Scientist: The target is a VOC domain-containing protein from an unclassified Candidatus Omnitrophota bacterium. Its sequence, possibly one domain of the whole, is: MRFGHVAITVSDLERSELFYEHVFGFLRIDKIRDKEFTISIMKKDGIVLELFSALNSLSFPGYRKNLETDLRTCGVKHFAFSVDDIEKEYNRLKDKGVEFLTGIKSLNAKTRYFFIRDPDGIFIEIVQDNE
The starting binder is an antibody Fv, a heavy chain (H:) and a light chain (L:): VH: QVQLQQSDAELVKPGASVKISCKASGYTFTSYSMHWAKQKPEQGLEWIGYIYPSDGGTKYNEKFKGKATLTADKSSSTAYMQLNSLTSEDSAVYFCKRRTVEHWGQGTTLTVSS VL: DIQMTQSPASLSVSVGETVTITCRASENIYLFLAWYQQKQGKSPQLLVYAQGTLADGVPSRFSGSGSGTQYSLKINSLQSEDFGSYYCQHSLSKPLTFGGGTRLEIK

Structure prediction before any mutation:
């Protein structure tokens, strides 16, 4: 058994496809159409991200748009990318103009992280675990 | 390799309708949205809307609702834009383009002669 | 709707000069900005996407930058083939909107 994918619902499928392509290098490898949903299967380095688009999608709720209140909400929180050099990635994403939630913070003596938002406000963590 | 070939220039009278075509090649037509834009002489560009050829789903700029109708023919890999109730304000070059930021057709000049 | 204000409207410069064209968005558009070049009688061609990434085949003398509401296209060591019109476009939300354009004329 291995980790398969993360799925997210997005309000604008093409915008999100381009975001994950341009920022993280994902490529759409498949597009699945059903009557109520369109799903873009995005892949990078064995990582699979599914982008769901629905005819009547519900808005991302306000209490999940703030990191502190989202952490208190039951359910899936966010997904993360592990990186070798968090300062390099921070500067790269800053230069790209992505929306930051935090600067670089320390979880403990070995782990540093920061958060950004995707186009729908979904939290993405960038994390470095040092030895 | 991606090519969008648009139909020839049109000269039409006010009140008429016109249907502009955009034939796609070099990629899977049904996998990508087709966008349309209007450019008046010596002016900027305006986004009209898009169509997903796979299911015919559309999104329009409110300014062009009722003016423009977007359709697609999967069998010929061709997108269409119909413009209705033409006035001199509709005289422009119209472009198709693949996706939000990608390839453009060569343009179709529409002249509405009063 | 997001409004894109582009400046200057026109510019007359010599080959070899450095040019900067600016685009101001009415609200934060993050990375969702593209730049197009349009030569007279031709369709627009993509120069820059995701605010700072060069499209394939675009010379390195072109660069995009900016964030928030202020974005720039810079052309270093301007060449004779660079004359024409330049447009910015946001893609944060619908409707997509374009800047008013900059006509670049070579002396």
């Amino acid at each position: 058994m291995r980790f398969g994918h993360v799925a997210i619902t997005v309000s604008d499928l093409e915008r999100s496809e381009l975001f994950y392509e341009h920022v993280f290098g994902f490529l759409r490898i498949d597009k699945i159409r059903d009557k109520e949903f369109t799903i873009s299967i995005m892949k990078k380095d064995g990582i699979v991200l599914e982008l769901f688009s629905a005819l009547n999608s519900l808005s991302f709720p306000g209490y999940r748009k703030n990191l502190e209140t989202d952490l208190r909400t039951c359910g899936v929180k966010h997904f993360a990318f592990s990186v070798d050099d968090i300062e390099k990635e921070y500067n790269r994403l800053k230069d790209k103009g992505v929306e930051f939630l935090t600067g670089i913070k320390s979880l403990n003596a070995k782990t540093r992280y920061f958060f950004i938002r995707d186009p729908d406000g979904i939290f993405i963590e960038i994390v470095q675990d040092n030895e | 390799q991606v090519q969008l070939q648009q139909s020839d220039a049109e000269l039409v009278k006010p009140g008429a309708s016109v249907k502009i075509s955009c034939k796609a090649s070099g990629y899977t037509f049904t996998s990508y949205s087709m966008h349309w834009a209007k450019q008046k002489p010596e002016q900027g560009l305006e986004w009209i809307g898009y169509i997903y050829p796979s299911d015919g789903g559309t999104k329009y700029n409110e300014k062009f609702k009722g003016k423009a109708t977007l359709t697609a023919d999967k069998s010929s890999s061709t997108a269409y834009m119909q413009l209705n109730s033409l006035t001199s304000e509709d005289s422009a070059v119209y472009f198709c383009k693949r996706r939000t930021v990608e390839h453009w057709g060569q343009g179709t000049t529409l002249t509405v002669s009063s | 709707d997001i409004q894109m204000t582009q400046s200057p409207a026109s510019l007359s410069v010599s080959v070899g000069e450095t040019v900067t064209i600016t685009c101001r968005a009415s609200e934060n558009i993050y990375l969702f900005l593209a730049w197009y070049q349009q030569k007279q009688g031709k369709s627009p061609q993509l120069l820059v996407y995701a605010q700072g990434t060069l499209a394939d085949g675009v010379p390195s003398r072109f660069s995009g930058s900016g964030s928030g509401t202020q974005y720039s296209l810079k052309i270093n060591s301007l060449q004779s083939e660079d004359f024409g019109s330049y447009y910015c476009q946001h893609s944060l939300s619908k409707p997509l909107t374009f800047g008013g354009g900059t006509r670049l004329e070579i002396k």
Residues are numbered sequentially along each chain. What does the site look like?

Colleague: Binder residues carry H: or L:, and target residues have no prefix. The heavy chain faces a helix carrying Glu14, Glu17 and Glu21, and nearby strand residues Arg28 and Arg33. The light chain covers Arg15, Phe19 and His22, then reaches Lys96 and Gly97. So the site mixes acidic, basic and greasy patches. The structures and the direction of every binding change come from computation; no measurement has confirmed them.

Scientist: Trial 1 starts from that parent sequence, with H: histidine 35 to phenylalanine, L: leucine 31 to proline and L: tyrosine 49 to proline. What happens?

Colleague: It scores far below the parent sequence, which stays. In the parent, H:His35 in CDR-H1 hydrogen-bonds to Glu14, L:Leu31 in CDR-L1 packs against Phe19 and Gly97 and pairs backbone to backbone with Gly97, and framework L:Tyr49 covers His22. The variant has no reliable modelled placement, so its new contacts are unknown. One plausible factor is proline's rigidity, which may disturb the light-chain surface.

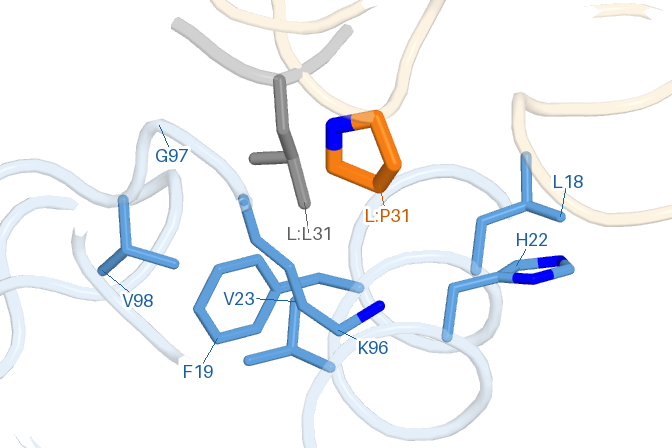
Close-up of L: leucine 31 to proline, with the old side chain gray, the new one orange and the target's residues, including Phe19, Lys96 and Gly97, blue. These views use one predicted model apiece and draw its polar contacts as dashes; only those that persist from model to model count as bonds in the text.

Scientist: Trial 2 pairs L: tyrosine 30 to glycine with L: glycine 52 to aspartate. Better or worse?

Colleague: It is predicted to bind worse, so neither substitution is kept. L:Tyr30 in CDR-L1 packs on Glu99; glycine there only grazes Gly97. In CDR-L2, L:Gly52 has no steady contact, while aspartate forms a salt bridge with Lys96. The backbone pairing of L:Leu31 with Gly97 and the H:His35 bond to Glu14 also go. Losing the tyrosine's broad ring may outweigh the new charge pair, though the trial cannot separate the two.

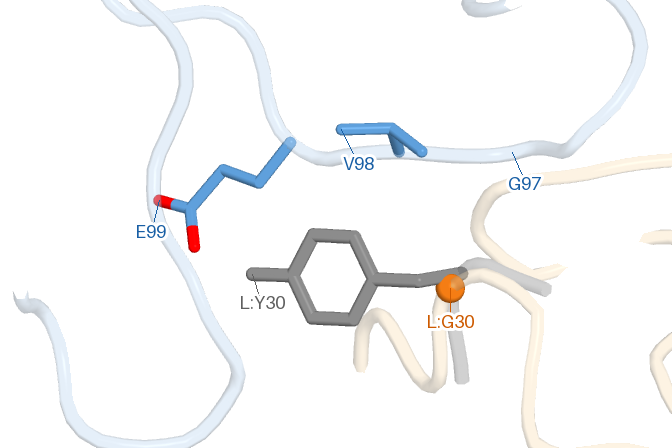
Close-up of L: tyrosine 30 to glycine, near the target's Gly97, Val98 and Glu99.

Scientist: Trial 3 has H: arginine 99 to asparagine and L: serine 93 to proline. How does it fare?

Colleague: The predicted loss is large, and the parent sequence stands. H:Arg99 in CDR-H3 packs on Glu14 and Leu18 and forms salt bridges with Glu14, Glu17 and Glu21. L:Ser93 in CDR-L3 has no steady contact. The variant's pose is too uncertain to read, but asparagine is neutral and cannot replace arginine's charge beside those glutamates.

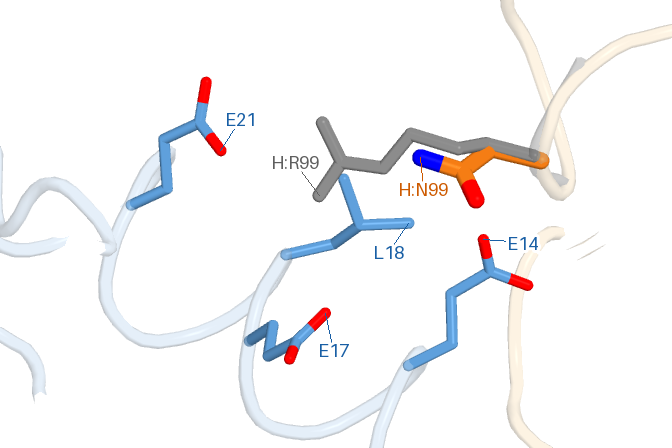
Close-up of H: arginine 99 to asparagine, laid onto the earlier design's pose, near the target's Glu14, Glu17, Leu18 and Glu21.

Scientist: Trial 4 changes H: serine 31 to aspartate and H: arginine 99 to phenylalanine. What is the verdict?

Colleague: Again it scores far below the parent sequence and is dropped. In CDR-H1, the backbone of H:Ser31 bonds to Arg28; aspartate adds salt bridges with Arg28 and Arg33 and reaches Lys31. At 99, phenylalanine still packs on Glu14 but loses every salt bridge. The pose shifts, and H:His35 and H:Thr100 lose their bonds to Glu14. An uncharged ring is probably a poor partner for an acidic helix, whatever the aspartate contributes.

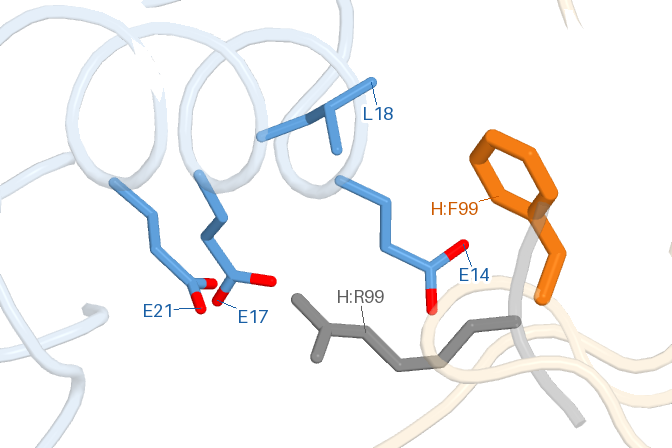
Close-up of H: arginine 99 to phenylalanine, near the target's Glu14, Glu17, Leu18 and Glu21.

Scientist: In trial 5, H: histidine 35 goes to asparagine and L: tyrosine 30 to asparagine. Does the parent sequence change?

Colleague: No, the predicted effect is negative. H:His35 gives up its hydrogen bond to Glu14, and asparagine makes only slight contact there. L:Tyr30 gives up its packing on Glu99 for a light touch on Gly97 and Glu99. The bond from H:Thr100 to Glu14 and the L:Leu31 backbone pairing with Gly97 disappear too. Asparagine is smaller than either residue it replaces, which may explain the weaker contacts.

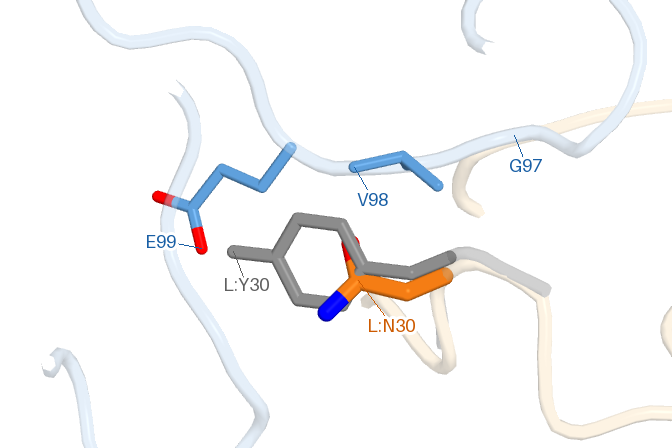
Close-up of L: tyrosine 30 to asparagine, near the target's Gly97, Val98 and Glu99.

Scientist: Trial 6 combines L: tyrosine 49 to leucine with L: glycine 52 to aspartate. And the result?

Colleague: This one is predicted to bind better, so L:Leu49 and L:Asp52 both enter the parent sequence. Leucine keeps the packing on His22 that tyrosine had. L:Asp52 goes from no steady contact to a salt bridge with Lys96, a natural match of opposite charges. L:Leu31 now packs on Lys96, and the L:Ala50 backbone bonds to it. There are costs: H:Arg99 loses its salt bridge with Glu14, and L:Leu31 its backbone pairing with Gly97. The gain belongs to the pair.

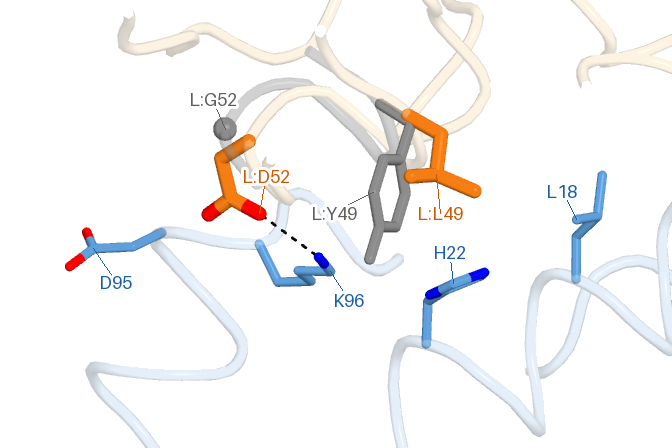
Close-up of L: tyrosine 49 to leucine and L: glycine 52 to aspartate, near the target's Leu18, His22, Asp95 and Lys96.

Scientist: On that new parent, trial 7 makes L: tyrosine 30 to arginine, L: leucine 31 to glycine and L: glutamine 51 to glutamate. What then?

Colleague: A large predicted loss; all three are discarded. Beforehand, L:Tyr30 packs on Glu99, L:Leu31 on Phe19 and Lys96, and the side chain of L:Gln51 in CDR-L2 bonds to the backbone of Asp95 and Lys96. No dependable pose shows what replaces these. Glycine has no side chain to cover Phe19, which may be part of the problem.

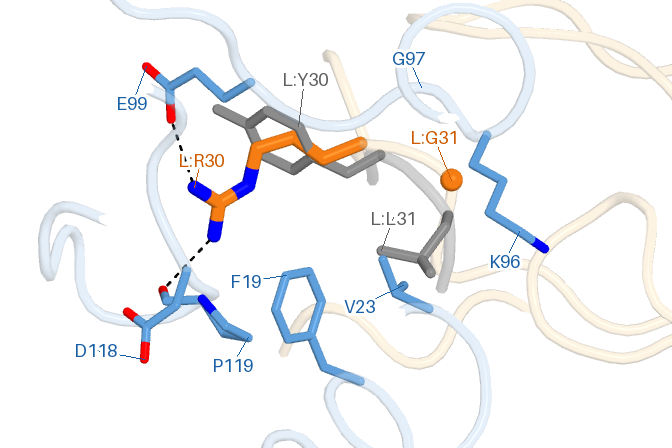
Close-up of L: tyrosine 30 to arginine and L: leucine 31 to glycine, near the target's Phe19, Lys96, Gly97 and Glu99.

Scientist: Trial 8 tries H: threonine 100 to proline with L: glutamine 51 to isoleucine. Any movement?

Colleague: It scores level with the parent sequence, which stays. H:Thr100 in CDR-H3 loses its hydrogen bonds to Glu14, and proline only brushes Arg28. Isoleucine at L:51 loses glutamine's bonds to the backbone of Asp95 and Lys96 and lies lightly against that stretch. Meanwhile L:Leu31, L:Phe32 and L:Leu49 all come to pack on Leu18. That added greasy contact may offset the lost polar ones.

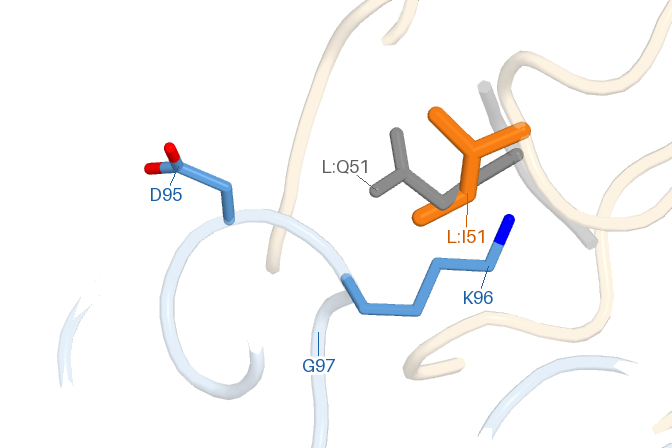
Close-up of L: glutamine 51 to isoleucine, near the target's Asp95, Lys96 and Gly97.

Scientist: Trial 9 puts phenylalanine at two neighbours: L: tyrosine 30 to phenylalanine and L: leucine 31 to phenylalanine. Does it help?

Colleague: It is predicted to bind worse, and the parent sequence holds. L:Phe30 still packs on Glu99. L:Phe31 keeps Phe19 and Lys96 and adds Val23 and Val98, yet L:Phe32 loses its packing on Phe19 and H:Val101 its packing on Leu18. Perhaps the bulkier ring at 31 crowds its neighbours; more contact at one position does not guarantee a better whole.

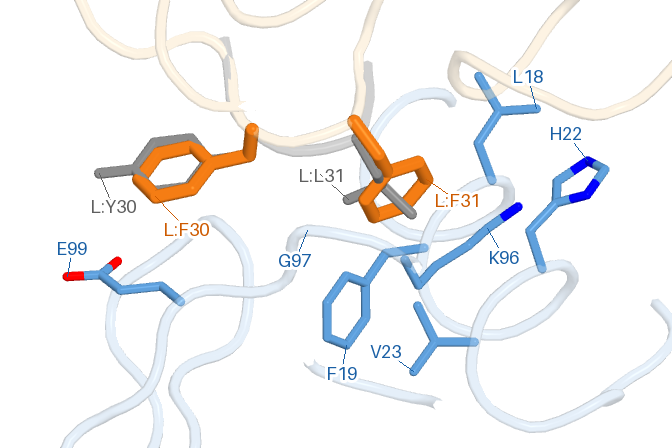
Close-up of L: leucine 31 to phenylalanine and L: tyrosine 30 to phenylalanine, near the target's Phe19, Val23, Lys96 and Glu99.

Scientist: Trial 10 stays on the heavy chain: H: serine 31 to alanine, H: tyrosine 32 to phenylalanine and H: aspartate 55 to glutamate. What is the outcome?

Colleague: No real predicted change, so none is adopted. H:Ala31 keeps the backbone bond to Arg28, which does not need the serine side chain. H:Phe32 touches Arg28 and Lys31 more loosely than tyrosine packed on Arg28. In CDR-H2, H:Glu55 retains the salt bridge with Arg33, as expected when one acid replaces another.

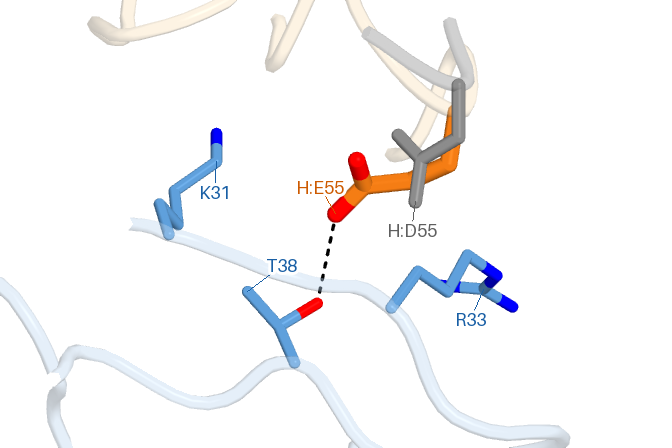
Close-up of H: aspartate 55 to glutamate, near the target's Lys31, Arg33 and Thr38.

Scientist: Trial 11 brings H: arginine 99 to serine, L: alanine 50 to tryptophan and L: leucine 92 to tyrosine. How does that do?

Colleague: It falls far below the parent sequence and is rejected. H:Arg99 has a salt bridge with Glu17 here; serine merely skims Glu14. L:Trp50 in CDR-L2 gains packing on Leu18, Phe19 and Val23 and keeps His22, but the alanine's backbone bond to Lys96 is gone. L:Tyr92 keeps its backbone bond to Arg15. Losing arginine's charge is a likely contributor, though the tryptophan also displaces other contacts.

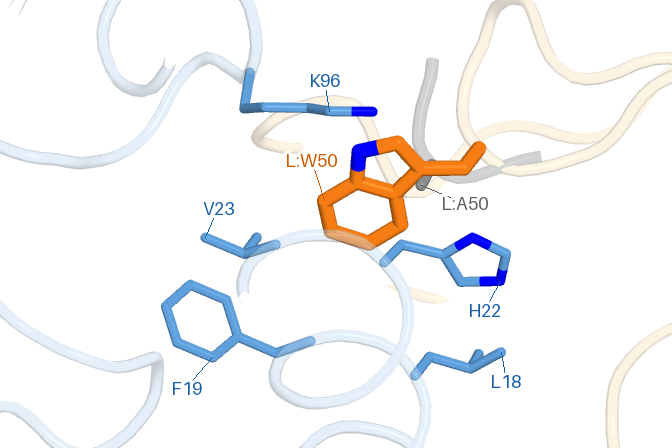
Close-up of L: alanine 50 to tryptophan, near the target's Leu18, Phe19, His22, Val23 and Lys96.

Scientist: Trial 12 is H: threonine 30 to glutamate, H: aspartate 55 to asparagine and L: glutamine 51 to leucine. Where does it land?

Colleague: Above the parent sequence, a clear predicted gain, so all three are carried forward. H:Glu30 in CDR-H1 now lightly touches Arg33, where threonine had no steady contact. H:Asn55 gives up the salt bridge with Arg33. L:Leu51 drops glutamine's backbone bonds but still packs on Lys96. The L:Leu31 backbone pairing with Gly97 returns, and L:Phe32 and L:Ala50 pack on Leu18, while H:His35 and H:Thr100 lose Glu14. Better greasy contact in the light chain is a possible reason, but no single substitution can claim the gain.

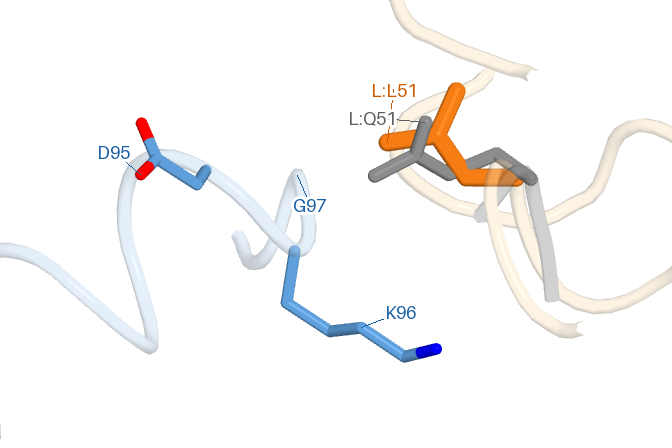
Close-up of L: glutamine 51 to leucine, near the target's Asp95, Lys96 and Gly97.

Scientist: From there, trial 13 takes H: serine 31 to aspartate and H: asparagine 55 back to aspartate. Does either matter?

Colleague: Together they leave the prediction essentially unchanged, so the parent sequence keeps serine and asparagine. H:Ser31 already bonds to Arg33 through its side chain and to Arg28 and Lys31 through its backbone; aspartate turns the Arg33 bond into a salt bridge. H:Asp55 finds no steady partner, despite its charge. The contacts do not reveal why the new salt bridge brings no benefit.

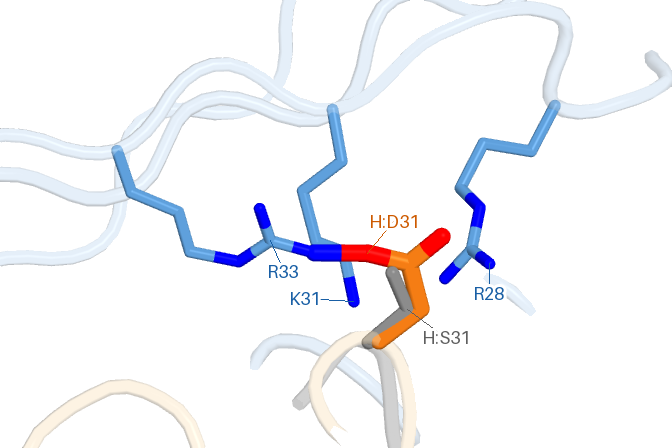
Close-up of H: serine 31 to aspartate, near the target's Arg28, Lys31 and Arg33.

Scientist: Trial 14 makes H: serine 31 to glycine and L: phenylalanine 32 to asparagine. What comes of it?

Colleague: A large predicted loss, with nothing retained. L:Phe32 in CDR-L1 packs on Arg15, Leu18, Phe19 and Pro119, while H:Ser31 holds its bonds to Arg28, Lys31 and Arg33. The variant's modelled pose cannot be trusted in detail. Still, small, polar asparagine is a poor substitute for an aromatic ring in a largely greasy pocket.

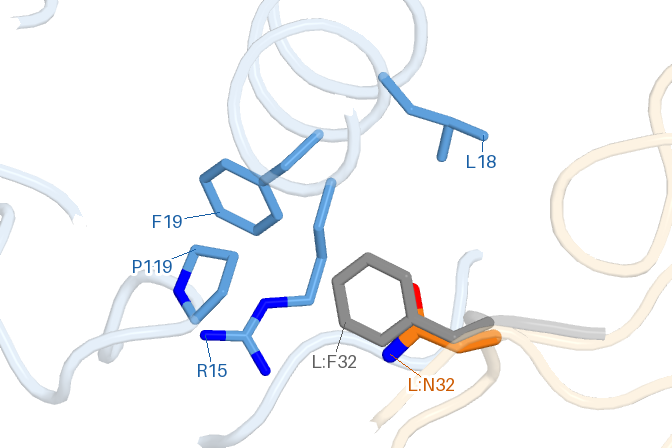
Close-up of L: phenylalanine 32 to asparagine, laid onto the earlier design's pose, near the target's Arg15, Leu18, Phe19 and Pro119.

Scientist: Trial 15 returns to H: serine 31 to aspartate, now with L: isoleucine 29 to valine. Same story as before?

Colleague: No, it is predicted to bind better, and both substitutions join the parent sequence. H:Asp31 forms salt bridges with Arg28 and Arg33, packs on Lys31 and keeps a backbone bond to it, a sensible fit of negative to positive charge. H:Tyr32 loses its packing on Arg28. L:Val29 in CDR-L1, like the isoleucine, has no steady target contact. Since the same aspartate gave no change in trial 13 beside a different partner, its own share of the gain remains uncertain.

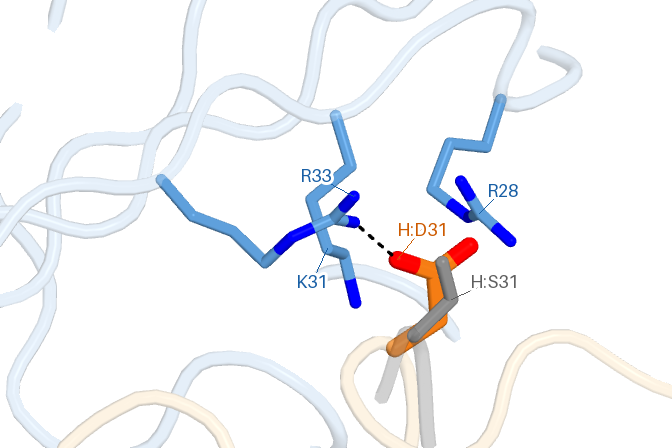
Close-up of H: serine 31 to aspartate, near the target's Arg28, Lys31 and Arg33.

Scientist: Trial 16 swaps L: phenylalanine 32 to glutamate and L: leucine 92 to tryptophan. What do the predictions say?

Colleague: Strongly negative; the parent sequence stays. L:Glu32 keeps contact with Arg15 but abandons Leu18, Phe19 and Pro119. L:Trp92 in CDR-L3 keeps its backbone bond to Arg15 and adds packing on Arg15 and Pro119. The L:Leu31 pairing with Gly97 is lost. A charged side chain probably suits Leu18 and Phe19 badly, and the tryptophan does not make up for it.

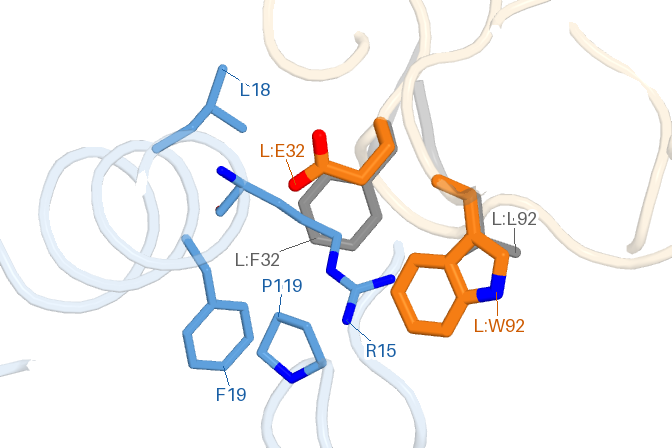
Close-up of L: phenylalanine 32 to glutamate and L: leucine 92 to tryptophan, near the target's Arg15, Leu18, Phe19 and Pro119.

Scientist: Trial 17 has L: leucine 51 to isoleucine and L: aspartate 52 to serine. How does it compare?

Colleague: It scores far below the parent sequence, and neither is kept. L:Leu51 packs on Lys96, whereas isoleucine just grazes it. L:Ser52 loses aspartate's salt bridge with Lys96 and finds no steady replacement. L:Leu31, L:Ala50 and L:Thr53 also lose their contacts with Lys96. Removing the negative charge beside that lysine is a reasonable explanation, though the two changes came together.

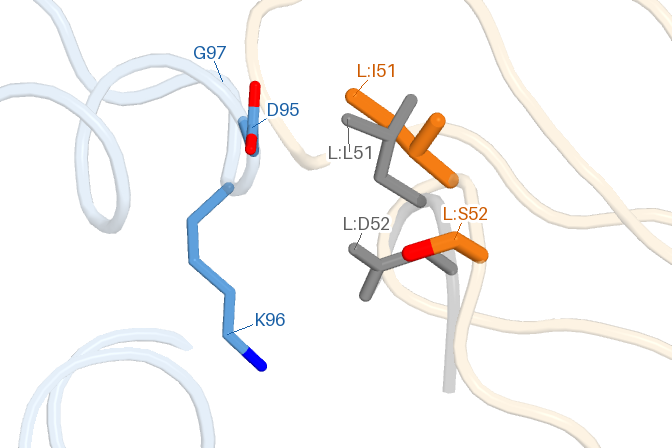
Close-up of L: leucine 51 to isoleucine and L: aspartate 52 to serine, near the target's Asp95, Lys96 and Gly97.

Scientist: Which design finishes best?

Colleague: The one from trial 15, predicted to bind far better than the start. It carries H:Glu30, H:Asp31, H:Asn55, L:Val29, L:Leu49, L:Leu51 and L:Asp52. In its final model, H:Glu30 forms a full salt bridge with Arg33. Its sequence is: VH: QVQLQQSDAELVKPGASVKISCKASGYTFEDYSMHWAKQKPEQGLEWIGYIYPSNGGTKYNEKFKGKATLTADKSSSTAYMQLNSLTSEDSAVYFCKRRTVEHWGQGTTLTVSS VL: DIQMTQSPASLSVSVGETVTITCRASENVYLFLAWYQQKQGKSPQLLVLALDTLADGVPSRFSGSGSGTQYSLKINSLQSEDFGSYYCQHSLSKPLTFGGGTRLEIK

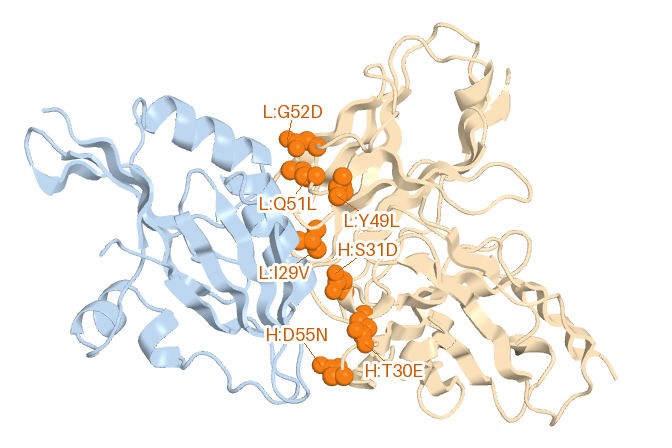
The whole final complex, with the target pale blue, the binder pale orange and the side chains that differ from the start shown as orange spheres.

Scientist: So what does this target want from a binder?

Colleague: The predictions favor matching each patch. Facing the acidic helix, they favor arginine at H:99: asparagine, phenylalanine and serine all sat in heavily losing trials, each with other changes. Facing Arg28, Lys31 and Arg33, they favor acids at H:30 and H:31, with doubt, because aspartate at 31 also appeared in a neutral and a losing trial. An acid at H:55 seems dispensable.

On the light chain, they favor phenylalanine at 32 over Leu18 and Phe19, leucine at 31, and tyrosine at 30 near Glu99. Around Lys96, they favor aspartate at 52 beside leucine at 51, although that aspartate could not rescue the loss of tyrosine 30. Leucine at 49 suits His22.

What to avoid, as far as these mixed trials show, is polar or charged residues at L:32, proline or glycine at L:31, and loss of the positive charge at H:99. Extra bulk is no safe bet either: phenylalanine at L:31 and tryptophan at L:50 gained contacts in trials that still lost.